The target is fungal mitochondrial cytochrome c oxidase subunit 6.

Target sequence: MSHSQDRNNFESFNEKYEKFFKNVEDLFELQRGLNNAFAYDFVPMPSVIEEALRAARRVNDFPTAVRIFEGIKHKVKNKKQYQQYLDELKSLREELGISLKEELM

Starting nanobody, numbered sequentially along the chain: QVQLQESGGGLVQAGGSLRLSCAASGRTSYIQTMGWFRQAPGKEREFVAAISRSGVYIKYVDSVKGRFTISRDNSKNTVYLEMNSLKPEDTAVYYCGAILAIVDDYDDEEKYDYWGQGTQVTVSS

A model of the two together, with the target as the first chain:
Amino acid sequence: MSHSQDRNNFESFNEKYEKFFKNVEDLFELQRGLNNAFAYDFVPMPSVIEEALRAARRVNDFPTAVRIFEGIKHKVKNKKQYQQYLDELKSLREELGISLKEELM
Amino acid sequence: QVQLQESGGGLVQAGGSLRLSCAASGRTSYIQTMGWFRQAPGKEREFVAAISRSGVYIKYVDSVKGRFTISRDNSKNTVYLEMNSLKPEDTAVYYCGAILAIVDDYDDEEKYDYWGQGTQVTVSS
């Protein structure tokens, strides 16, 4: 019971942004959506991040894809959680040819 | 919302095997981690095993390591617990749980957002 409202808000947040990123075709709208999503006290689920990354590929903006991962890195509680995101998204990163900031040396 | 339904419980002799299933329905694309807990009569619910959506992160309680295997079929939205070399101490109601977000502590029952109704496992000597 203690998490019922937060659970519902988290589910609605992820549903909203999954749909948004699935349908966005403009770089400015993508960047605005990312700013809005990351302003929440939630970290988007890997499934929502997948759609954001596909949107970044669709608009052909590689820097936005890199910035999505930097956003996750800053929002999670620790490095272990960030690594979990990286592992859950590994197949998609390889499919899309996305490099992390730390890999761009 | 997510609904979880366990199945596969029953009566088995010590040393036997049993396979539990937990089917998720509803908004299953938002489930990051699924796990199993158990509760024997008069005891607190205790962690058994958990698995992440990719299967990369798996955790077991020490007392079941080497005997139990957790696995997940995302195409069926189902998690499994294969229980081998069963002991009377494994007798409990087994509950399936789901976590929506990335968390540190898969073994913390307070992190689980949804629970099934439970399935009874009885191991006779």

Every structure and every effect on binding described here is predicted by computation, not measured.

## Step 1: D104->T

What happens when the binder's CDR3 trades an acid for a small neutral side chain, D104->T?

Prediction: The substitution is neutral. D104 hydrogen bonds to target N78 and Q81 and makes a backbone hydrogen bond with K80, whereas threonine simply rests against K80 and Q81. Binder Y30, V56 and L100 lose some packing, but binder I102 gains a backbone hydrogen bond to target Q81, which may help compensate. The starting design remains the incumbent, the best design so far.

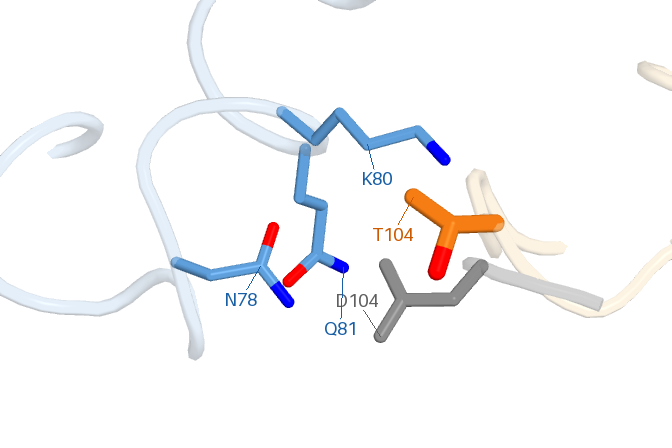
D104->T beside target N78, K80 and Q81, with the old side chain gray, the new one orange and target residues blue. Here and below, any dashes link polar atoms that lie close in one sampled model; the description keeps to bonds found in a majority of the models.

## Step 2: A101->P

How does CDR3 respond to a proline, A101->P?

Prediction: This design is more likely to bind, by the model. Alanine and proline both lie against target F10, so no new partner explains the gain. Proline restricts the backbone and may hold the loop in a shape that suits this surface. The P101 design becomes the incumbent.

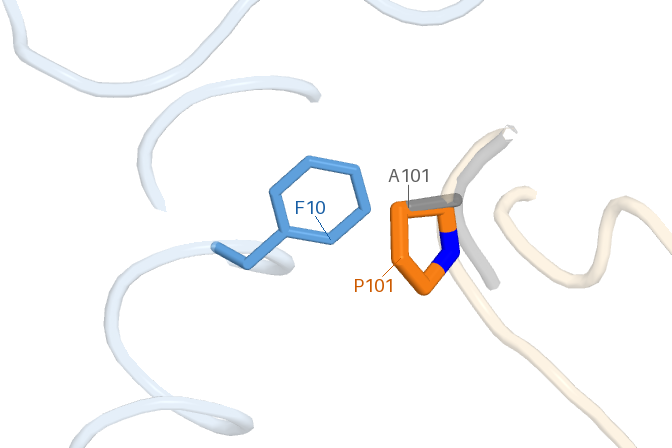
A101->P next to target F10.

## Step 3: V56->A

What does a smaller side chain, V56->A, do in CDR2?

Prediction: It is beneficial. Valine only grazes target D87, while alanine settles against it and nearby binder S54 gains packing with target E88. Removing bulk probably lets CDR2 sit closer to this helix. A56 joins P101 in the incumbent.

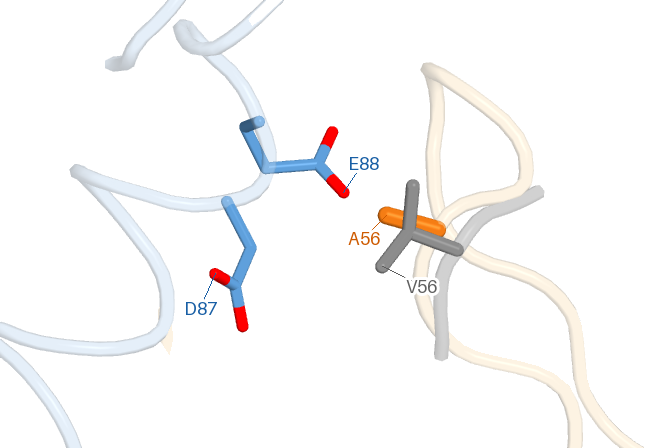
V56->A with target D87 and E88.

## Step 4: I102->T

What follows from placing a hydroxyl in CDR3 with I102->T?

Prediction: The change is severely damaging. I102 nestles among target P46, Q81, Q84 and Y85, and with threonine the model cannot place the binder reliably. The shorter, more polar side chain presumably fails to cover that patch as isoleucine does. The incumbent keeps I102.

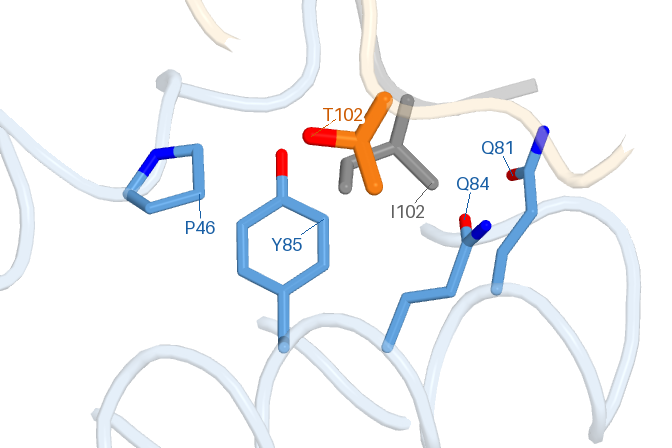
I102->T among target P46, Q81, Q84 and Y85.

## Step 5: I102->G

What if the same side chain is removed altogether, I102->G?

Prediction: The model finds this variant far less likely to bind. Again no trustworthy arrangement of the complex emerges. Glycine has no side chain to offer target P46, Q81, Q84 and Y85, and its flexibility may also loosen CDR3. The incumbent stands.

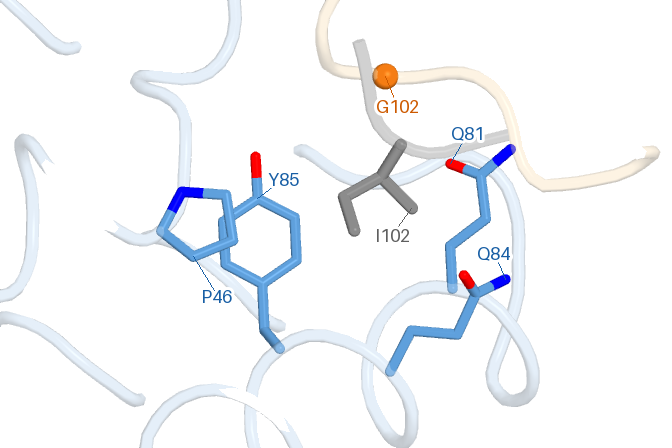
I102->G laid onto the earlier design's pose, with target P46, Q81, Q84 and Y85.

## Step 6: P101->A

With binder A56 in place, what is the effect of the reversal P101->A?

Prediction: Going back is deleterious. Either residue touches target F10, so the contacts do not distinguish them. The result agrees with step 2 and supports the inference that proline contributes through loop shape. P101 stays.

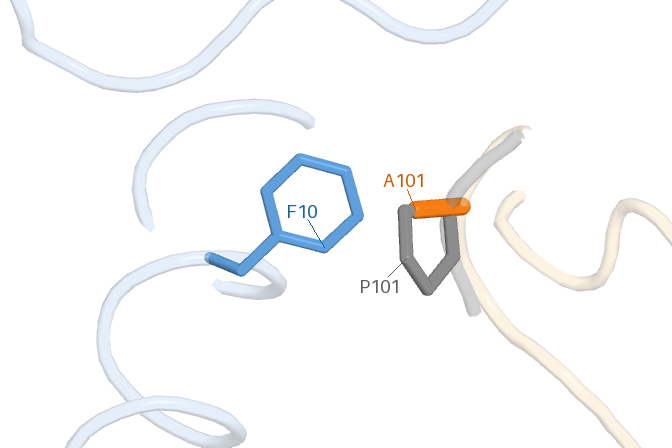
P101->A beside target F10.

## Step 7: P101->K

How does a long, positively charged side chain fare at this position, P101->K?

Prediction: The variant is less likely to bind, by the model. Lysine keeps the packing with target F10 and adds a salt bridge to target D6, while binder R53 comes against target S47. These additions apparently do not repay the loss of proline's rigidity, perhaps because a flexible lysine must give up motion and water to pair its charge. The incumbent is unchanged.

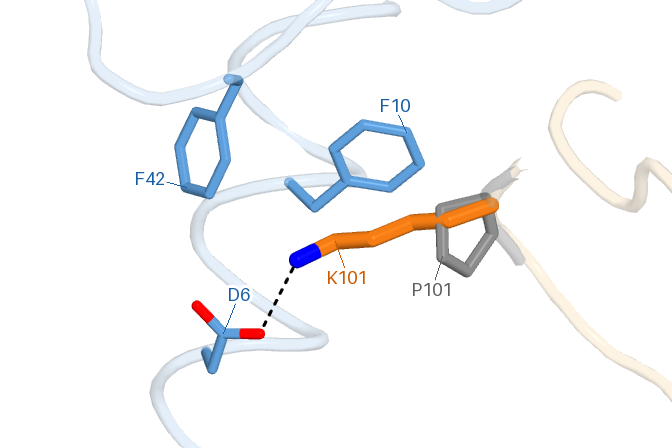
P101->K with target D6, F10 and F42.

## Step 8: Y30->F

What comes of deleting a hydroxyl in CDR1 through Y30->F?

Prediction: The substitution is damaging. Phenylalanine still lies against target N14, E15 and M45, but loses tyrosine's hydrogen bond and packing with E18. Binder R27 also loses its hydrogen bond to target S12. The hydroxyl appears to tie this part of CDR1 to the target helix, and Y30 is retained.

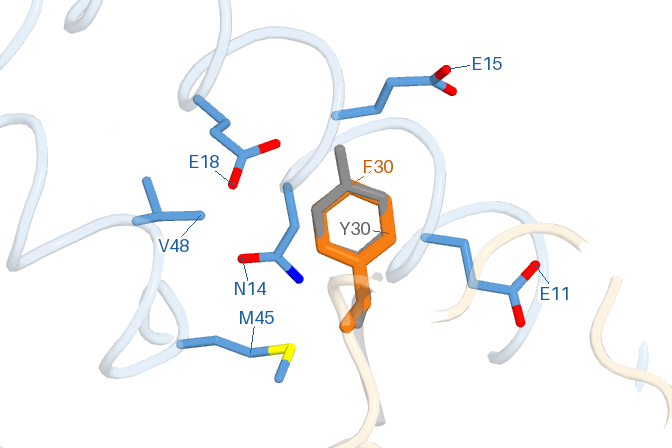
Y30->F near target N14, E15, E18 and M45.

## Step 9: R27->T

How does the design fare with a short, uncharged residue in CDR1, R27->T?

Prediction: The effect is strongly deleterious. R27 forms salt bridges with target E11 and E15 and hydrogen bonds with N8 and S12. Threonine manages only a hydrogen bond to E11. It likely lacks both the reach to span these helical turns and the charge to complement them. The incumbent keeps R27.

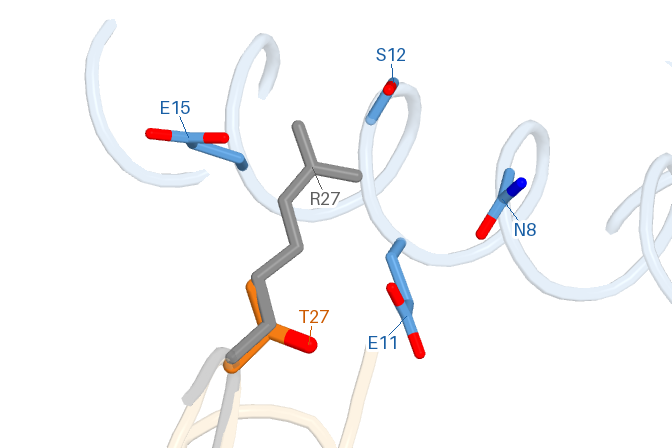
R27->T facing target N8, E11, S12 and E15.

## Step 10: Y114->W

What does a larger aromatic side chain, Y114->W, do at the end of CDR3?

Prediction: Binding becomes much less likely in the model. Tryptophan preserves the packing with target R7 but not tyrosine's hydrogen bond to E11. Hydrogen bonds from binder R27 to target S12 and from the binder D113 backbone to target R7 also disappear, suggesting that the bulkier ring disturbs the surrounding fit. Y114 stays.

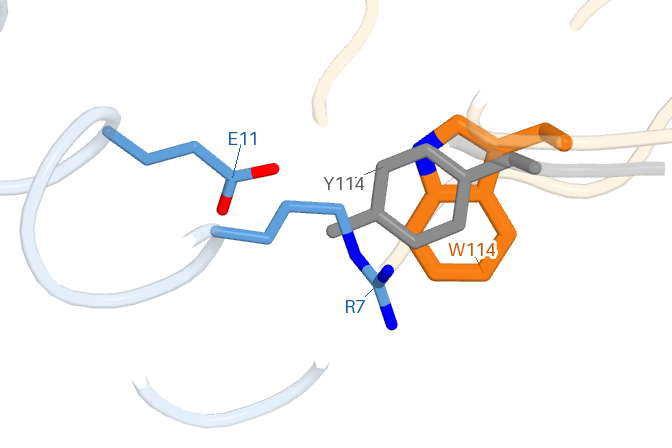
Y114->W alongside target R7 and E11.

## Step 11: P101->L

What happens with a larger hydrophobic residue in CDR3, P101->L?

Prediction: It is highly damaging. Leucine touches target M1 as well as F10, but the backbone hydrogen bond from binder D113 to target R7 is lost. Alanine, lysine and leucine all reach F10 and all fall short of proline, so backbone shape plausibly matters more here than added surface. The incumbent holds.

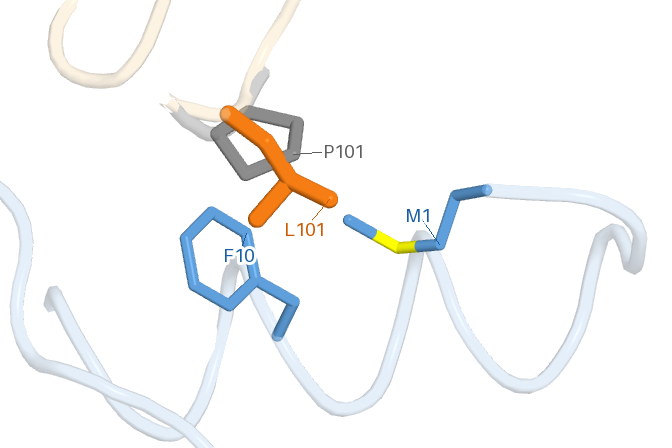
P101->L with target M1 and F10.

## Step 12: L100->I

What is the effect of moving a side-chain branch in CDR3, L100->I?

Prediction: This substitution is strongly deleterious. Leucine lies against target R7, F10 and E11, whereas isoleucine reaches only F10 and E11. Binder D113 also loses its backbone hydrogen bond to target R7. The two isomers are equal in size, so the likely cause is shape: branching next to the backbone seems to fit poorly here. L100 is kept.

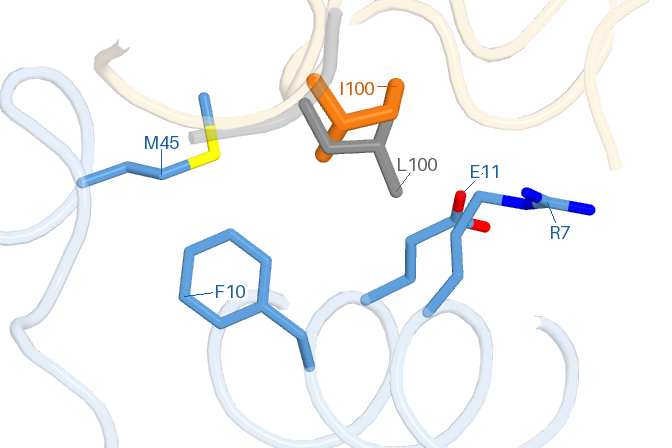
L100->I amid target R7, F10, E11 and M45.

## Step 13: K111->A

What comes of trimming a CDR3 lysine, K111->A?

Prediction: The change is advantageous. Neither residue has a lasting contact with the target, so the effect is probably indirect. Binder P101 and D113 now touch target M1, and D113 exchanges its backbone hydrogen bond with target R7 for a hydrogen bond to the M1 backbone. The loop may settle differently, though the contacts do not show why. A111 joins A56 and P101 in the incumbent.

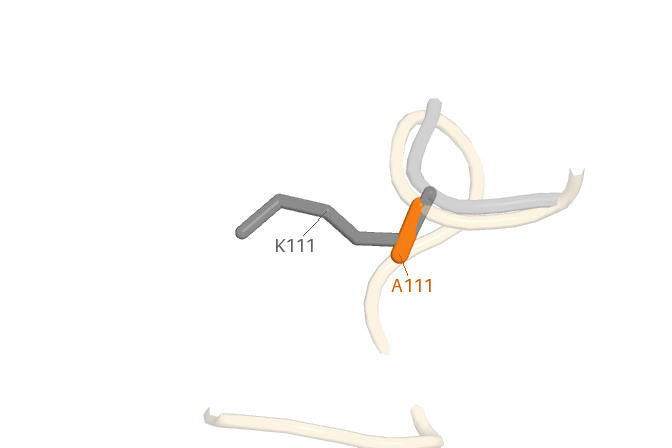
K111->A, with no target residue close enough to be drawn.

## Step 14: R27->Y

How does an aromatic residue serve in place of the CDR1 arginine, R27->Y?

Prediction: By the model, the design is far less likely to bind. Tyrosine rests on target E11 and E15 and hydrogen bonds to E15, but the salt bridges and the bonds to target N8 and S12 vanish. Elsewhere, binder Q1, S29 and Q32 gain contacts, while Y30, P101 and D113 lose some. Together with step 9, this suggests that the acidic patch needs positive charge, which size alone cannot replace. R27 remains.

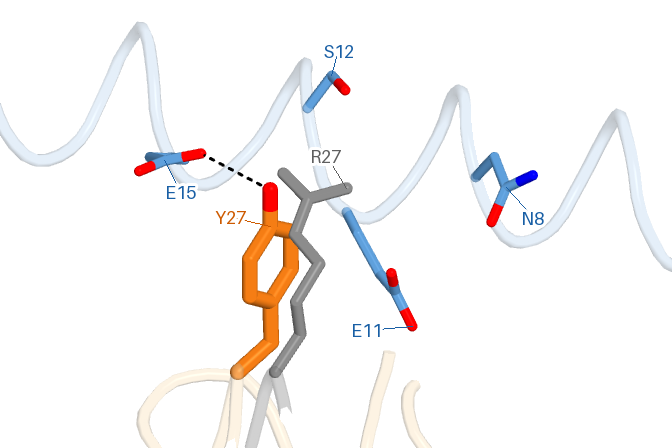
R27->Y opposite target N8, E11, S12 and E15.

## Step 15: Y30->R

What does the opposite exchange, Y30->R, do nearby in CDR1?

Prediction: It is severely damaging. Arginine forms a salt bridge with target E18 and still touches N14, E15 and M45, but gives up tyrosine's packing with E11 and E18. Binder R27, P101 and Y106 lose contacts, although Q32 and D113 gain some. Since phenylalanine also falls short, this site seems to favor a ring and a hydroxyl together. The incumbent keeps Y30.

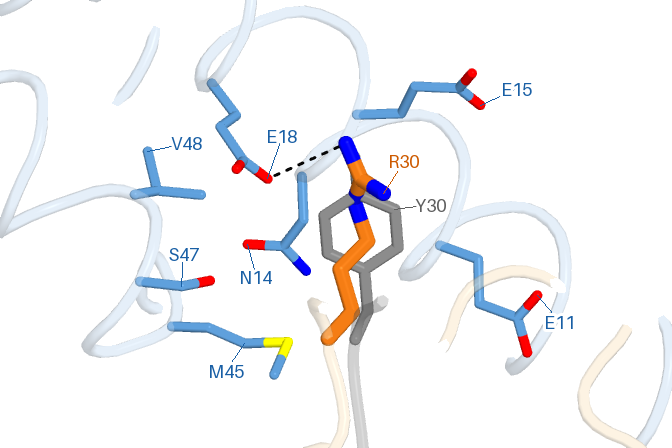
Y30->R near target E11, N14, E15, E18 and M45.

## Step 16: A56->Q

How does CDR2 respond to a longer, polar side chain, A56->Q?

Prediction: The substitution is deleterious. In the incumbent, alanine sits against target D87 and E88, while glutamine touches only D87. Both valine and glutamine fare worse than alanine, which fits the idea that a small residue allows a closer approach. A56 stays.

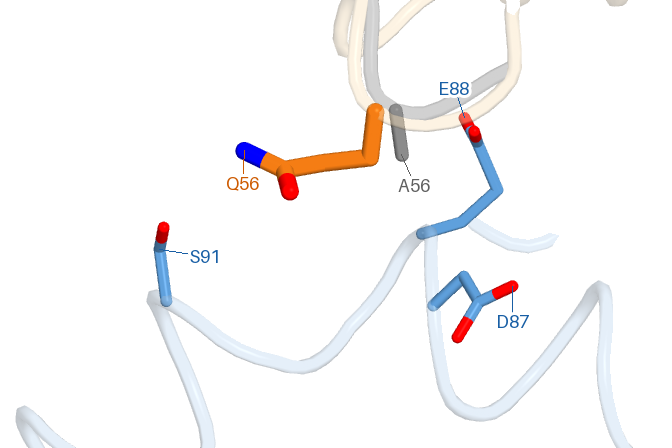
A56->Q beside target D87, E88 and S91.

## Step 17: I102->Q

What results from an amide side chain in CDR3, I102->Q?

Prediction: The modelled chance of binding falls sharply. No dependable placement of the binder is found, so there are no new contacts to compare with isoleucine's packing among target P46, Q81, Q84 and Y85. Glutamine has ample length, yet fares badly like threonine and glycine, pointing to a need for hydrophobic bulk. I102 is retained.

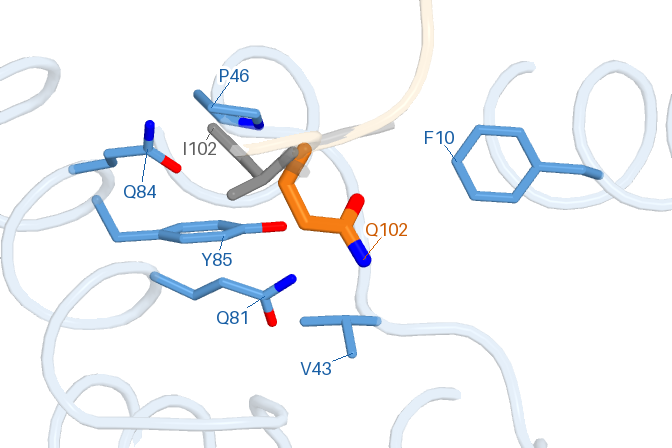
I102->Q with target F10, V43, P46, Q81, Q84 and Y85.

## The final design and what the target favors

The best design carries V56->A, A101->P and K111->A, and is predicted to be far more likely to bind than the starting nanobody, with a confidently modelled interface.

Final sequence: QVQLQESGGGLVQAGGSLRLSCAASGRTSYIQTMGWFRQAPGKEREFVAAISRSGAYIKYVDSVKGRFTISRDNSKNTVYLEMNSLKPEDTAVYYCGAILPIVDDYDDEEAYDYWGQGTQVTVSS

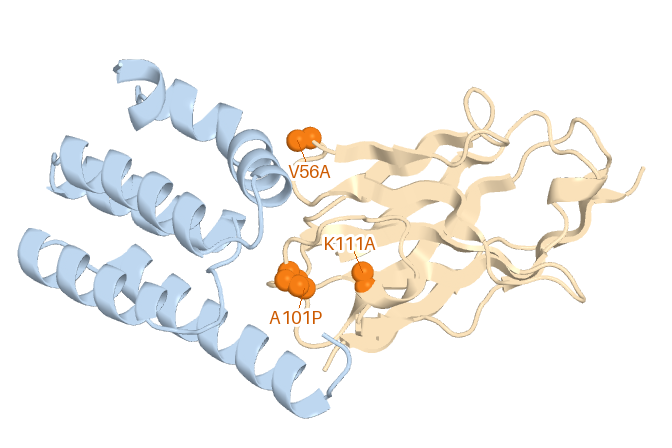
The whole final complex, with the target pale blue, the binder pale orange and side chains that differ from the start as orange spheres.

Along the target's N-terminal helix, the predictions favor a long, positive side chain at binder position 27, where arginine pairs with target E11 and E15. They favor tyrosine at binder positions 30 and 114, combining ring packing with hydrogen bonds to target E18 and E11, respectively. Against target F10, the preferred binder residues are leucine at 100 and proline at 101.

At the target helix spanning K80 to E88, the predictions favor hydrophobic isoleucine at binder position 102 and a small residue at 56. Binder Q32, S52, S54 and Y57 supply hydrogen bonds to target D87 or E88, though no substitution tests them. Binder position 104 tolerates threonine, and alanine is preferred to lysine at 111, away from direct contact.

The predictions argue against making binder I102 polar or tiny, removing the charge of R27, enlarging A56 or replacing P101. They also disfavor the seemingly conservative Y30->F, L100->I and Y114->W, and warn against giving up a well-fitting residue for the sake of a new salt bridge.